# Side-chain changes in a minibinder against a ParB/Sulfiredoxin domain-containing protein

The target is a bacterial ParB/Sulfiredoxin domain-containing protein.

Target sequence: MPVIDLAWHLDLPFWANGGKPFKVRPSAVAADRSRYPAQWERTMAADLRFALHARTRSTGQVVILDGIHRLLKASILGWPTVNVRLLTEADLDDIAIAAPR

Starting binder: MREKLIEAIEELIDRLGSEGFDVEEMVDYIEENGGSLDDIRRLVREQILQLIEENGLDDITDDEVDVLVEQFAYQLLVEVRRVRAQ

Backbone model:
Amino acid sequence: MPVIDLAWHLDLPFWANGGKPFKVRPSAVAADRSRYPAQWERTMAADLRFALHARTRSTGQVVILDGIHRLLKASILGWPTVNVRLLTEADLDDIAIAAPR
Amino acid sequence: MREKLIEAIEELIDRLGSEGFDVEEMVDYIEENGGSLDDIRRLVREQILQLIEENGLDDITDDEVDVLVEQFAYQLLVEVRRVRAQ
Repeated sequence: MPVIDLAWHLDLPFWANGGKPFKVRPSAVAADRSRYPAQWERTMAADLRFALHARTRSTGQVVILDGIHRLLKASILGWPTVNVRLLTEADLDDIAIAAPR
Repeated sequence: MREKLIEAIEELIDRLGSEGFDVEEMVDYIEENGGSLDDIRRLVREQILQLIEENGLDDITDDEVDVLVEQFAYQLLVEVRRVRAQ
């Protein structure tokens, strides 16, 4: 899946700073690694062999459920695409309903 | 089981790069309500909206909240299910 189609997630305030949640956008980490060394380190440790998990909204927009650090790493490295596993509503319901083991 | 769930949620919040969630309250809710996807979405939305209000983050849009909720709820559901399978 093209990184450019997912890159809007990098402008969302996912990460905490200074004891406060929802303060830091991933794009800010890419722009100033020295200000956010812990988030930079976690980003560069991300393993791009593992697919991001996402779902498709009714509009056709793909929303990431897991893998923001992987997306940021791919963006920093200039990758044109990332591996994405699309989850359906049935997949999400199966996680909630199934009693594993 | 409760202690394993608390630890898993604390580790999840750290992995998400976040903080400030009331983990004990989240565990109480999940134990009382059974942990369906809808219940977890409702719990996470309440926690996120409370954190936004407490921290004066009035520039976060409703659509941004929806995305935060979807991510946290999915990952919390996975963790709850993983712990209950042990």

All structures and binding changes here come from a computational model assessing predicted interfaces, not from measurement.

## Mutant 1: L68F

Does L68F improve predicted binding to the target?

Prediction: Yes. In binder helix 4, Leu68 rests against target Phe14 and Phe22. Phe68 keeps both and reaches target Pro13, so the larger ring probably fills this nonpolar patch better. This mutant becomes the running best.

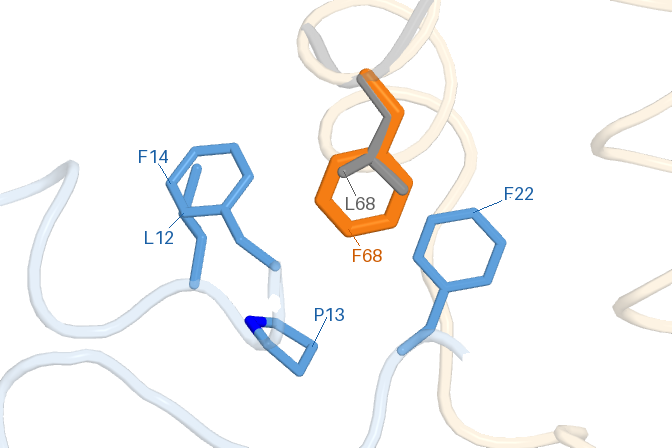
L68F beside target Pro13, Phe14 and Phe22, with the old side chain gray, the new one orange and target residues blue. Throughout, dashed lines are the polar contacts of just the one model drawn; a bond that most other predictions lack is treated as absent in the text.

## Mutant 2: L37F + F68L + E70D

Does L37F + F68L + E70D help or harm modelled binding?

Prediction: It harms it. Returning to leucine at binder position 68 gives up target Pro13, undoing the earlier gain. The shorter Asp70 keeps a salt bridge to target Arg55 but loses Arg57, while Phe37 still meets target Leu92. The changes are dropped.

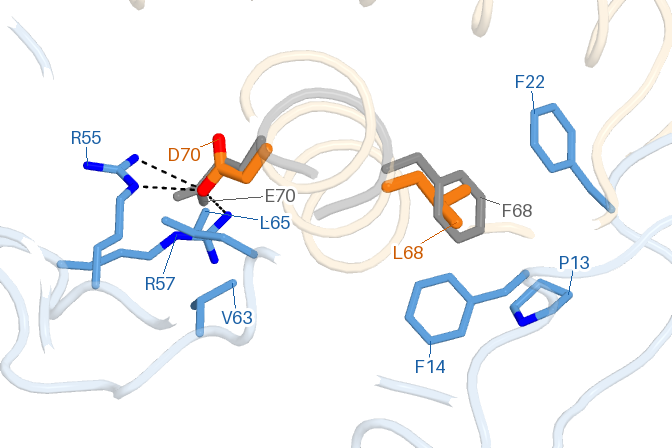
F68L and E70D with target Pro13, Phe14, Phe22, Arg55 and Arg57.

## Mutant 3: G35A

Is G35A predicted to strengthen or weaken binding?

Prediction: Neither; it stays about the same. The binder's loop residue Gly35 has no stable partner, and the added methyl only grazes target Ala96, probably burying too little to matter. The running best keeps glycine.

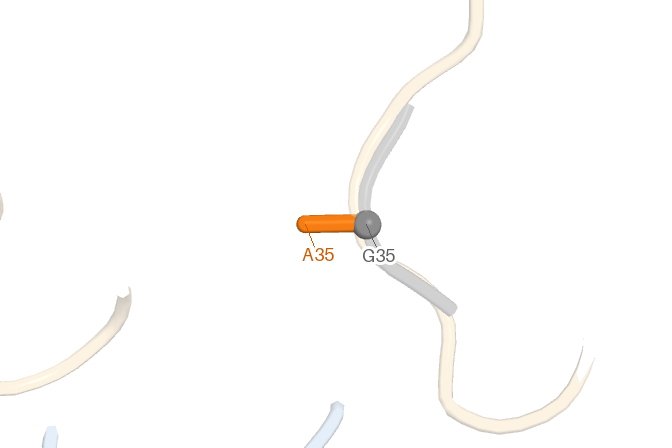
G35A, with no target residue close enough to draw.

## Mutant 4: D14Q + L16F + I48G

Would D14Q + L16F + I48G be worth keeping?

Prediction: No, computed binding declines. Removing the Ile48 side chain from binder helix 3 takes cover away from target Phe22, a plausible cost, and glycine may also loosen the helix. In helix 1, Gln14 keeps the backbone hydrogen bond to target Arg42 but loses the salt bridge, and Phe16 makes only glancing contact. The running best stands.

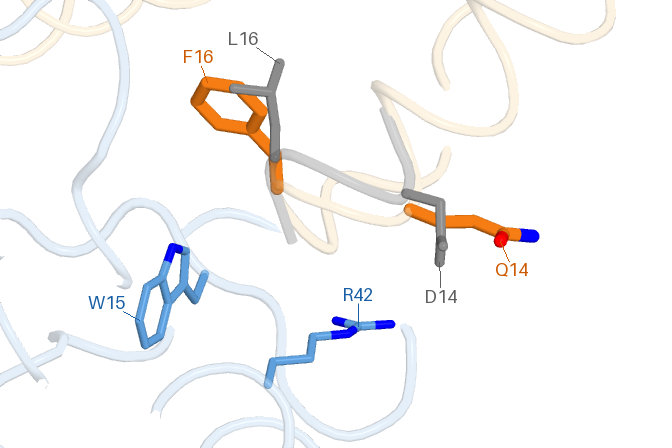
L16F and D14Q with target Trp15 and Arg42.

## Mutant 5: D63E

How is predicted binding affected by D63E?

Prediction: Hardly at all. Asp63 in binder helix 4 just reaches target Arg57, and the longer glutamate forms a salt bridge with it. Competition from water may offset that pairing. The change is not adopted.

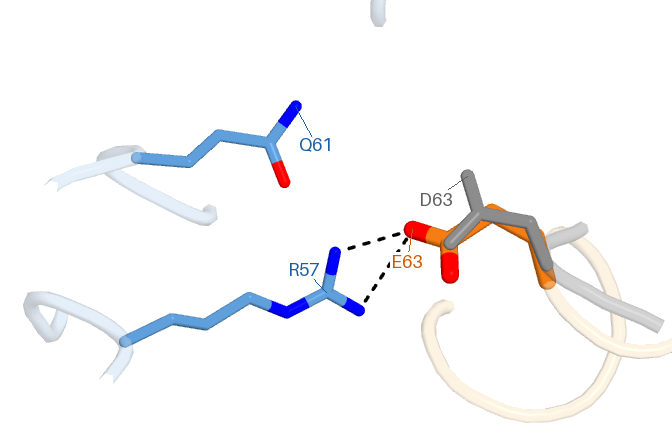
D63E with target Arg57 and Gln61.

## Mutant 6: I48L + I52V + D66Q

For modelled binding, is I48L + I52V + D66Q an upgrade or a downgrade?

Prediction: A downgrade. In binder helix 3, Leu48 still meets target Phe22, but the smaller Val52 loses its light contact with that ring. Binder position 66 brushes target Arg57 either way. These small differences do not clearly explain the decline, and the running best is unchanged.

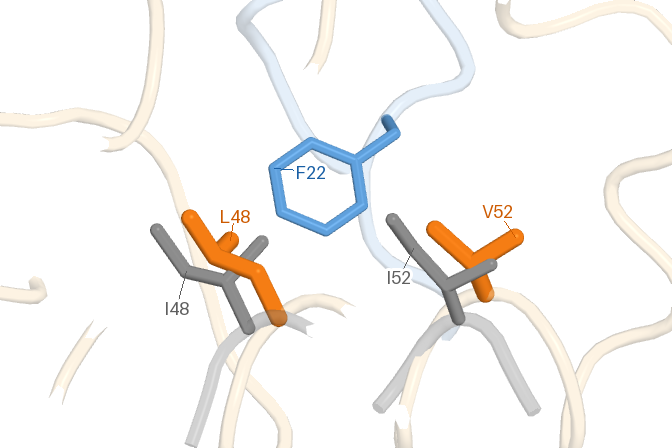
I48L and I52V with target Phe22.

## Mutant 7: F21M + E70K + Y74D

Does F21M + E70K + Y74D improve predicted binding?

Prediction: No, it makes it far worse, and the binder cannot be placed reliably. In helix 4, Tyr74 normally hydrogen-bonds to target His53 and nestles among target Leu65, Asp66, Leu87, Leu92 and Ile95. Aspartate would put a charge in that largely nonpolar site, while Lys70 would face target Arg55 and Arg57 with the same charge as theirs. Either could be responsible, and binder Met21 is not tested alone. Nothing is kept.

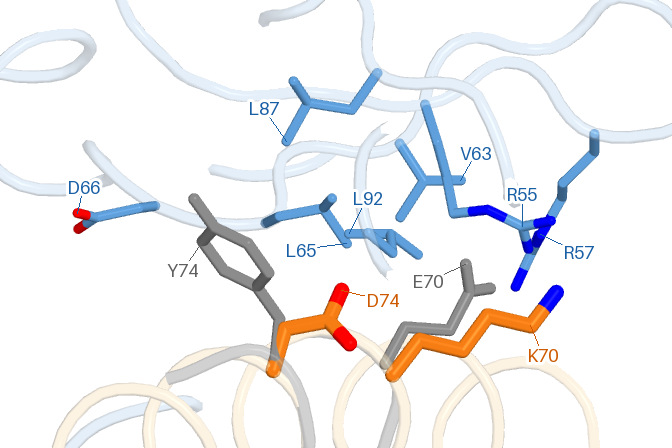
Y74D and E70K laid onto the earlier pose, with target Arg55, Arg57, Leu65 and Leu87.

## Mutant 8: V78A

Does V78A help or harm computed binding?

Prediction: Neither, really. Val78 in binder helix 4 only skims target Ile95, and alanine loses that contact at little apparent cost. The running best keeps valine.

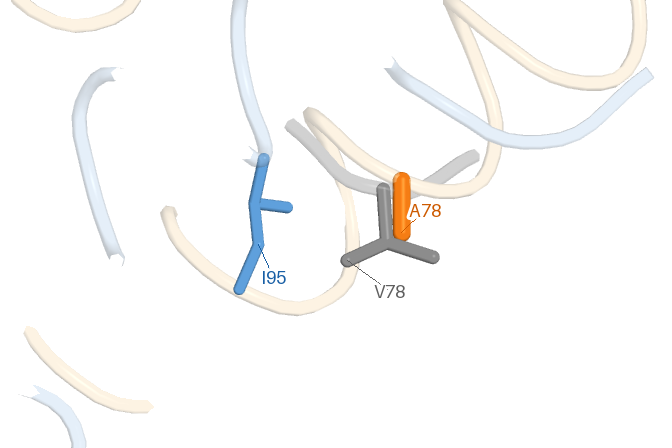
V78A with target Ile95.

## Mutant 9: G17Y + E19W + Y74V

Is G17Y + E19W + Y74V expected to strengthen or weaken binding?

Prediction: To weaken it greatly, leaving no dependable model of the complex. Valine can neither fill the space of binder Tyr74 nor hydrogen-bond to target His53. Two bulky rings may also disturb the binder loop, where Gly17 and Glu19 lie against target Ala16. These effects cannot be separated, and all three changes are dropped.

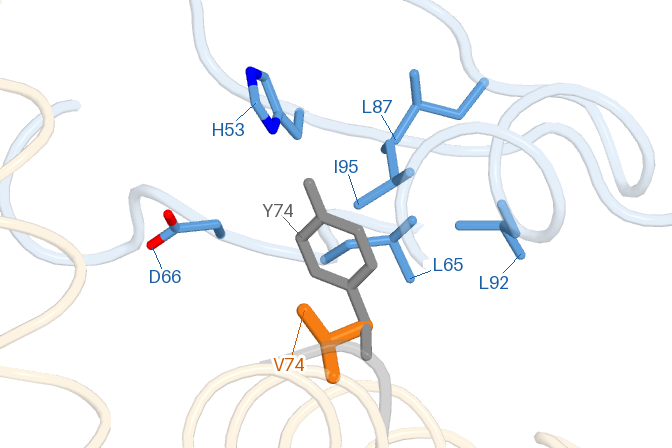
Y74V laid onto the earlier pose, with target His53, Leu65, Leu87 and Leu92.

## Mutant 10: R41H + F68I + R81M

Would R41H + F68I + R81M be worth adopting?

Prediction: No, modelled binding declines. Binder Ile68, like leucine, misses target Pro13. His41 in helix 3 loses the salt bridge to target Glu89, and Met81 in helix 4 trades target Ala99 for Ile95 and Ala96. The result fits a preference for a ring at 68 without isolating it. The running best stands.

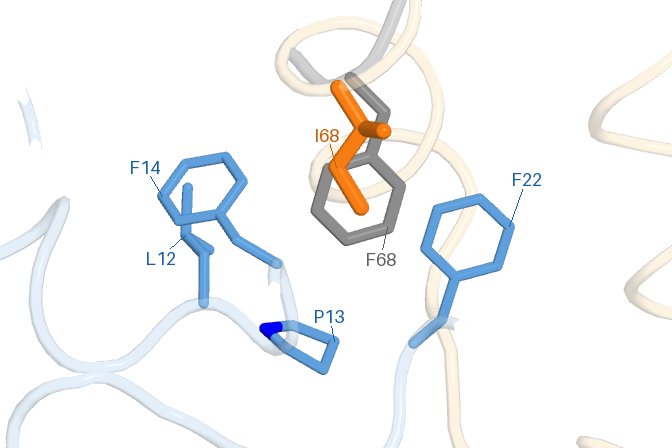
F68I with target Leu12, Pro13, Phe14 and Phe22.

## Mutant 11: N55F + Q71F + Q75N

How does predicted binding respond to N55F + Q71F + Q75N?

Prediction: Positively. In binder helix 3, Phe55 lies against target Lys20 and Pro21, which asparagine only brushes. In helix 4, Phe71 gives up a hydrogen bond to the target's Ile64 backbone but sets a ring among target Phe14, Leu65 and Ile68. Asn75 preserves the bond to the target's Leu65 backbone. Extra nonpolar burial probably helps, though no single change can be credited. All three join the running best.

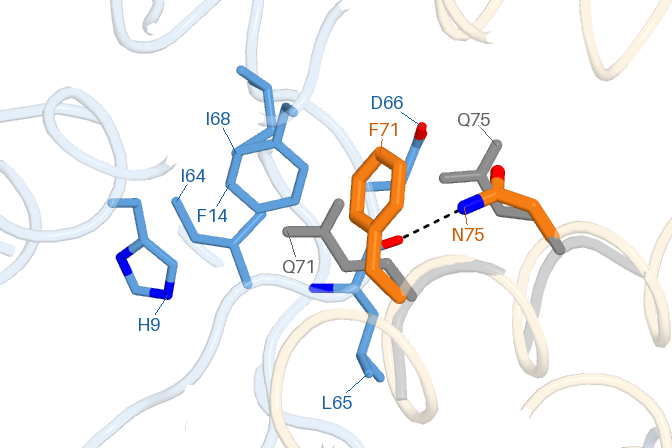
Q71F and Q75N with target Phe14, Ile64, Leu65 and Ile68.

## Mutant 12: G17R + F55G + E70K

For computed binding, is G17R + F55G + E70K an upgrade or a downgrade?

Prediction: A large downgrade. Binder Arg17 loses glycine's backbone hydrogen bond with target Ala16, Gly55 abandons target Lys20 and Pro21, and Lys70 brings a positive charge near target Arg57. Each plausibly contributes, and none is kept.

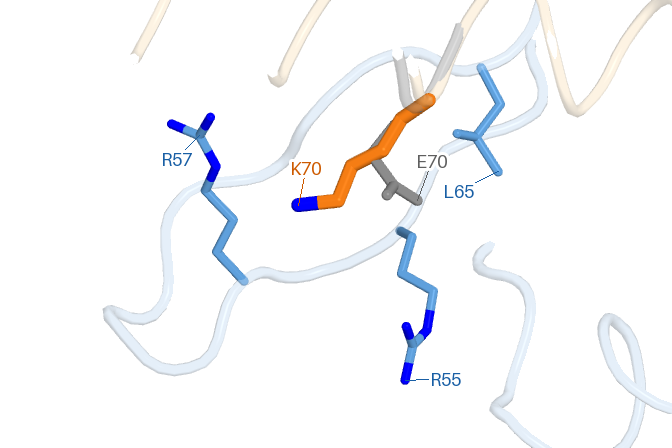
E70K with target Arg55, Arg57 and Leu65.

## Mutant 13: R15E + L37E + V78Y

Does R15E + L37E + V78Y improve modelled binding?

Prediction: No, it makes it much worse. In binder helix 3, Glu37 exchanges leucine's contact with target Leu92 for a place near acidic target Glu89 and Asp93, where repulsion is likely. Binder Glu15 pairs with target Arg101, and Tyr78 reaches target Ile95, Ala96 and Arg101, but the bulkier ring may disturb its neighbours: binder Tyr74 and Leu77 both lose some packing. The mutant is set aside.

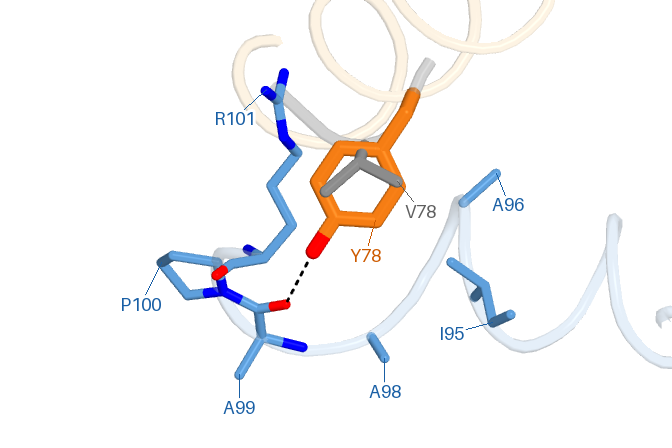
V78Y with target Ile95, Ala96, Ala99 and Arg101.

## Mutant 14: S18Q + L37P + R84Y

Does S18Q + L37P + R84Y help or harm predicted binding?

Prediction: It helps. Where the binder's loop residue Ser18 only grazes the target, the longer Gln18 hydrogen-bonds to the backbones of target Phe14 and Phe22. Pro37, at the start of helix 3 where proline is often tolerated, keeps target Leu92 and adds Asp93 and Ala96. Tyr84 in helix 4 settles against target Ala99 and Pro100, which arginine scarcely reaches. Their separate contributions are unknown; all three enter the running best.

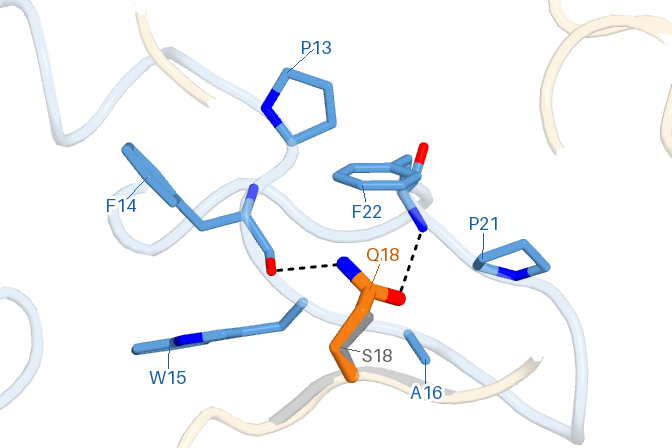
S18Q with target Phe14, Ala16, Pro21 and Phe22.

## Mutant 15: E19V + G35A + I60L

Is E19V + G35A + I60L predicted to strengthen or weaken binding?

Prediction: Neither; it holds about level. All three sit in binder loops: Val19 adds target Lys20 and Pro21, Ala35 makes a backbone hydrogen bond with target Ile97, and Leu60 adds target Pro13. Contacts lost with target Ile64 and Ala96 may cancel these gains. The running best stays.

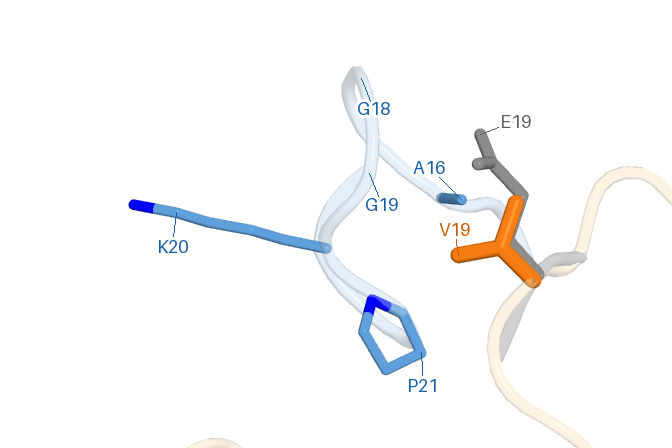
E19V with target Ala16, Gly19, Lys20 and Pro21.

## Mutant 16: E19V + S36I + I60L

Would E19V + S36I + I60L be worth keeping?

Prediction: No, computed binding falls sharply, and the binder's placement becomes uncertain. E19V and I60L are tolerated alongside G35A, so suspicion falls on S36I. Binder Ser36 makes only faint contact with target Ala96, but it directly precedes helix 3 and may cap it, which isoleucine's side chain cannot do. Nothing carries forward.

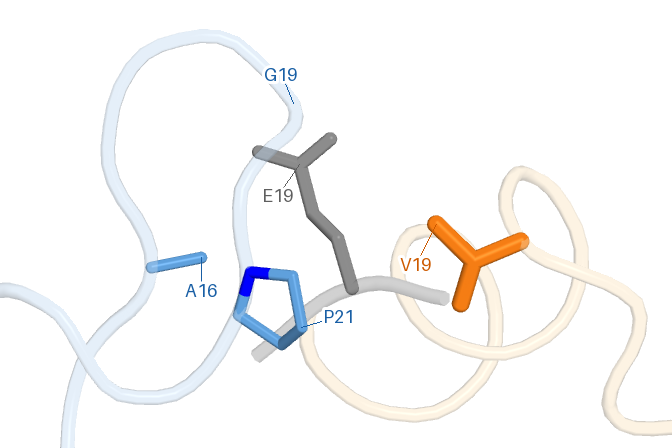
E19V laid onto the earlier pose, with target Ala16, Gly19 and Pro21.

## Mutant 17: L57V + V67I + F68R

How is modelled binding affected by L57V + V67I + F68R?

Prediction: Very negatively. Binder Arg68 hydrogen-bonds to the target's Pro13 backbone but loses Leu12 and Phe14, and its charge probably suits this nonpolar patch poorly. The shorter loop residue Val57 loses target Pro21, while Ile67 in helix 4 adds target Val63. The running best is retained.

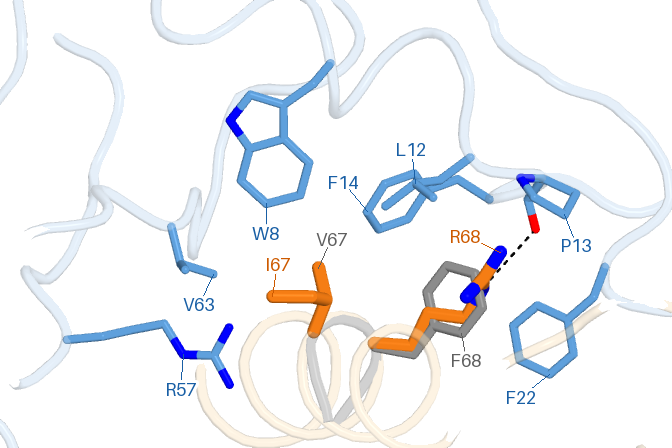
V67I and F68R with target Trp8, Leu12, Pro13, Phe14 and Phe22.

## Mutant 18: I48R + L57I + E64Y

For predicted binding, is I48R + L57I + E64Y an upgrade or a downgrade?

Prediction: A steep downgrade. Binder Arg48 still meets target Phe22, Ile57 keeps leucine's partners, and Tyr64 adds a hydrogen bond to the target's Pro13 backbone, so these contacts do not explain the fall. A charge at 48 may disrupt the nonpolar cluster around target Phe22, which binder Phe72 no longer covers. The changes are dropped.

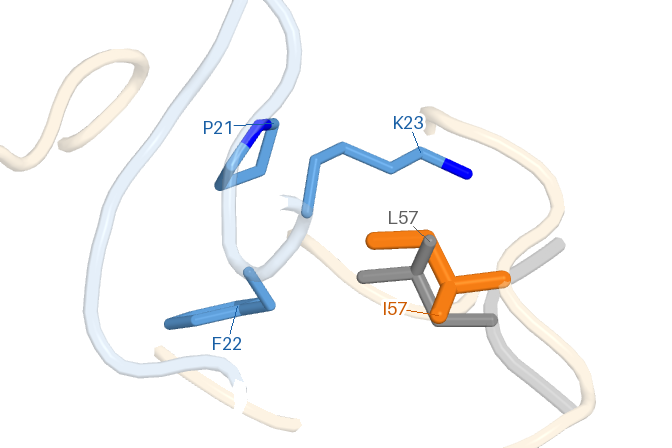
L57I with target Pro21, Phe22 and Lys23.

## Mutant 19: L16Q

Does L16Q improve computed binding?

Prediction: No, it is roughly neutral. Leu16 in binder helix 1 lightly touches target Phe14 and Trp15, whereas glutamine hydrogen-bonds to target Asp66. That bond may only repay the cost of stripping water from the amide. Leucine stays.

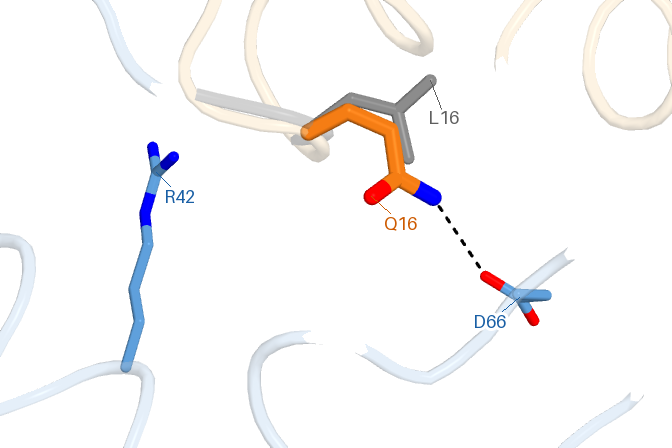
L16Q with target Arg42 and Asp66.

## The final design

The best design overall is mutant 14, predicted to bind far better than the start, with a confidently modelled interface. It carries S18Q + L37P + N55F + L68F + Q71F + Q75N + R84Y.

Final binder: MREKLIEAIEELIDRLGQEGFDVEEMVDYIEENGGSPDDIRRLVREQILQLIEEFGLDDITDDEVDVFVEFFAYNLLVEVRRVYAQ

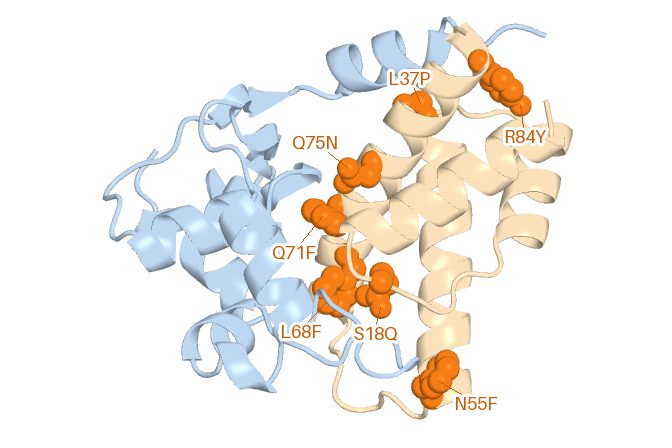
The final complex, with the target pale blue, the binder pale orange and side chains that differ from the start as orange spheres.

## What this target wants from a binder

The predictions favor nonpolar cover for target Pro13, Phe14, Pro21 and Phe22. Binder Phe68 is the only gain shown in isolation. Phe55 and Phe71 are favored as a set with Asn75, and so are Gln18, which bonds to the target's backbone, and Pro37 and Tyr84, which meet its C-terminal stretch.

On the evidence of combined changes, the predictions also favor keeping binder Tyr74 for its ring and its hydrogen bond to target His53, Glu70 opposite target Arg55, Ile48 against target Phe22, and the small loop residues Gly17 and Ser36.

They disfavor mutants that put charge at binder positions 37, 48, 68 or 74, place lysine at 70, or reduce contacting helix residues to glycine. An extra polar contact alone, as at binder positions 16 or 63, brings no clear predicted benefit.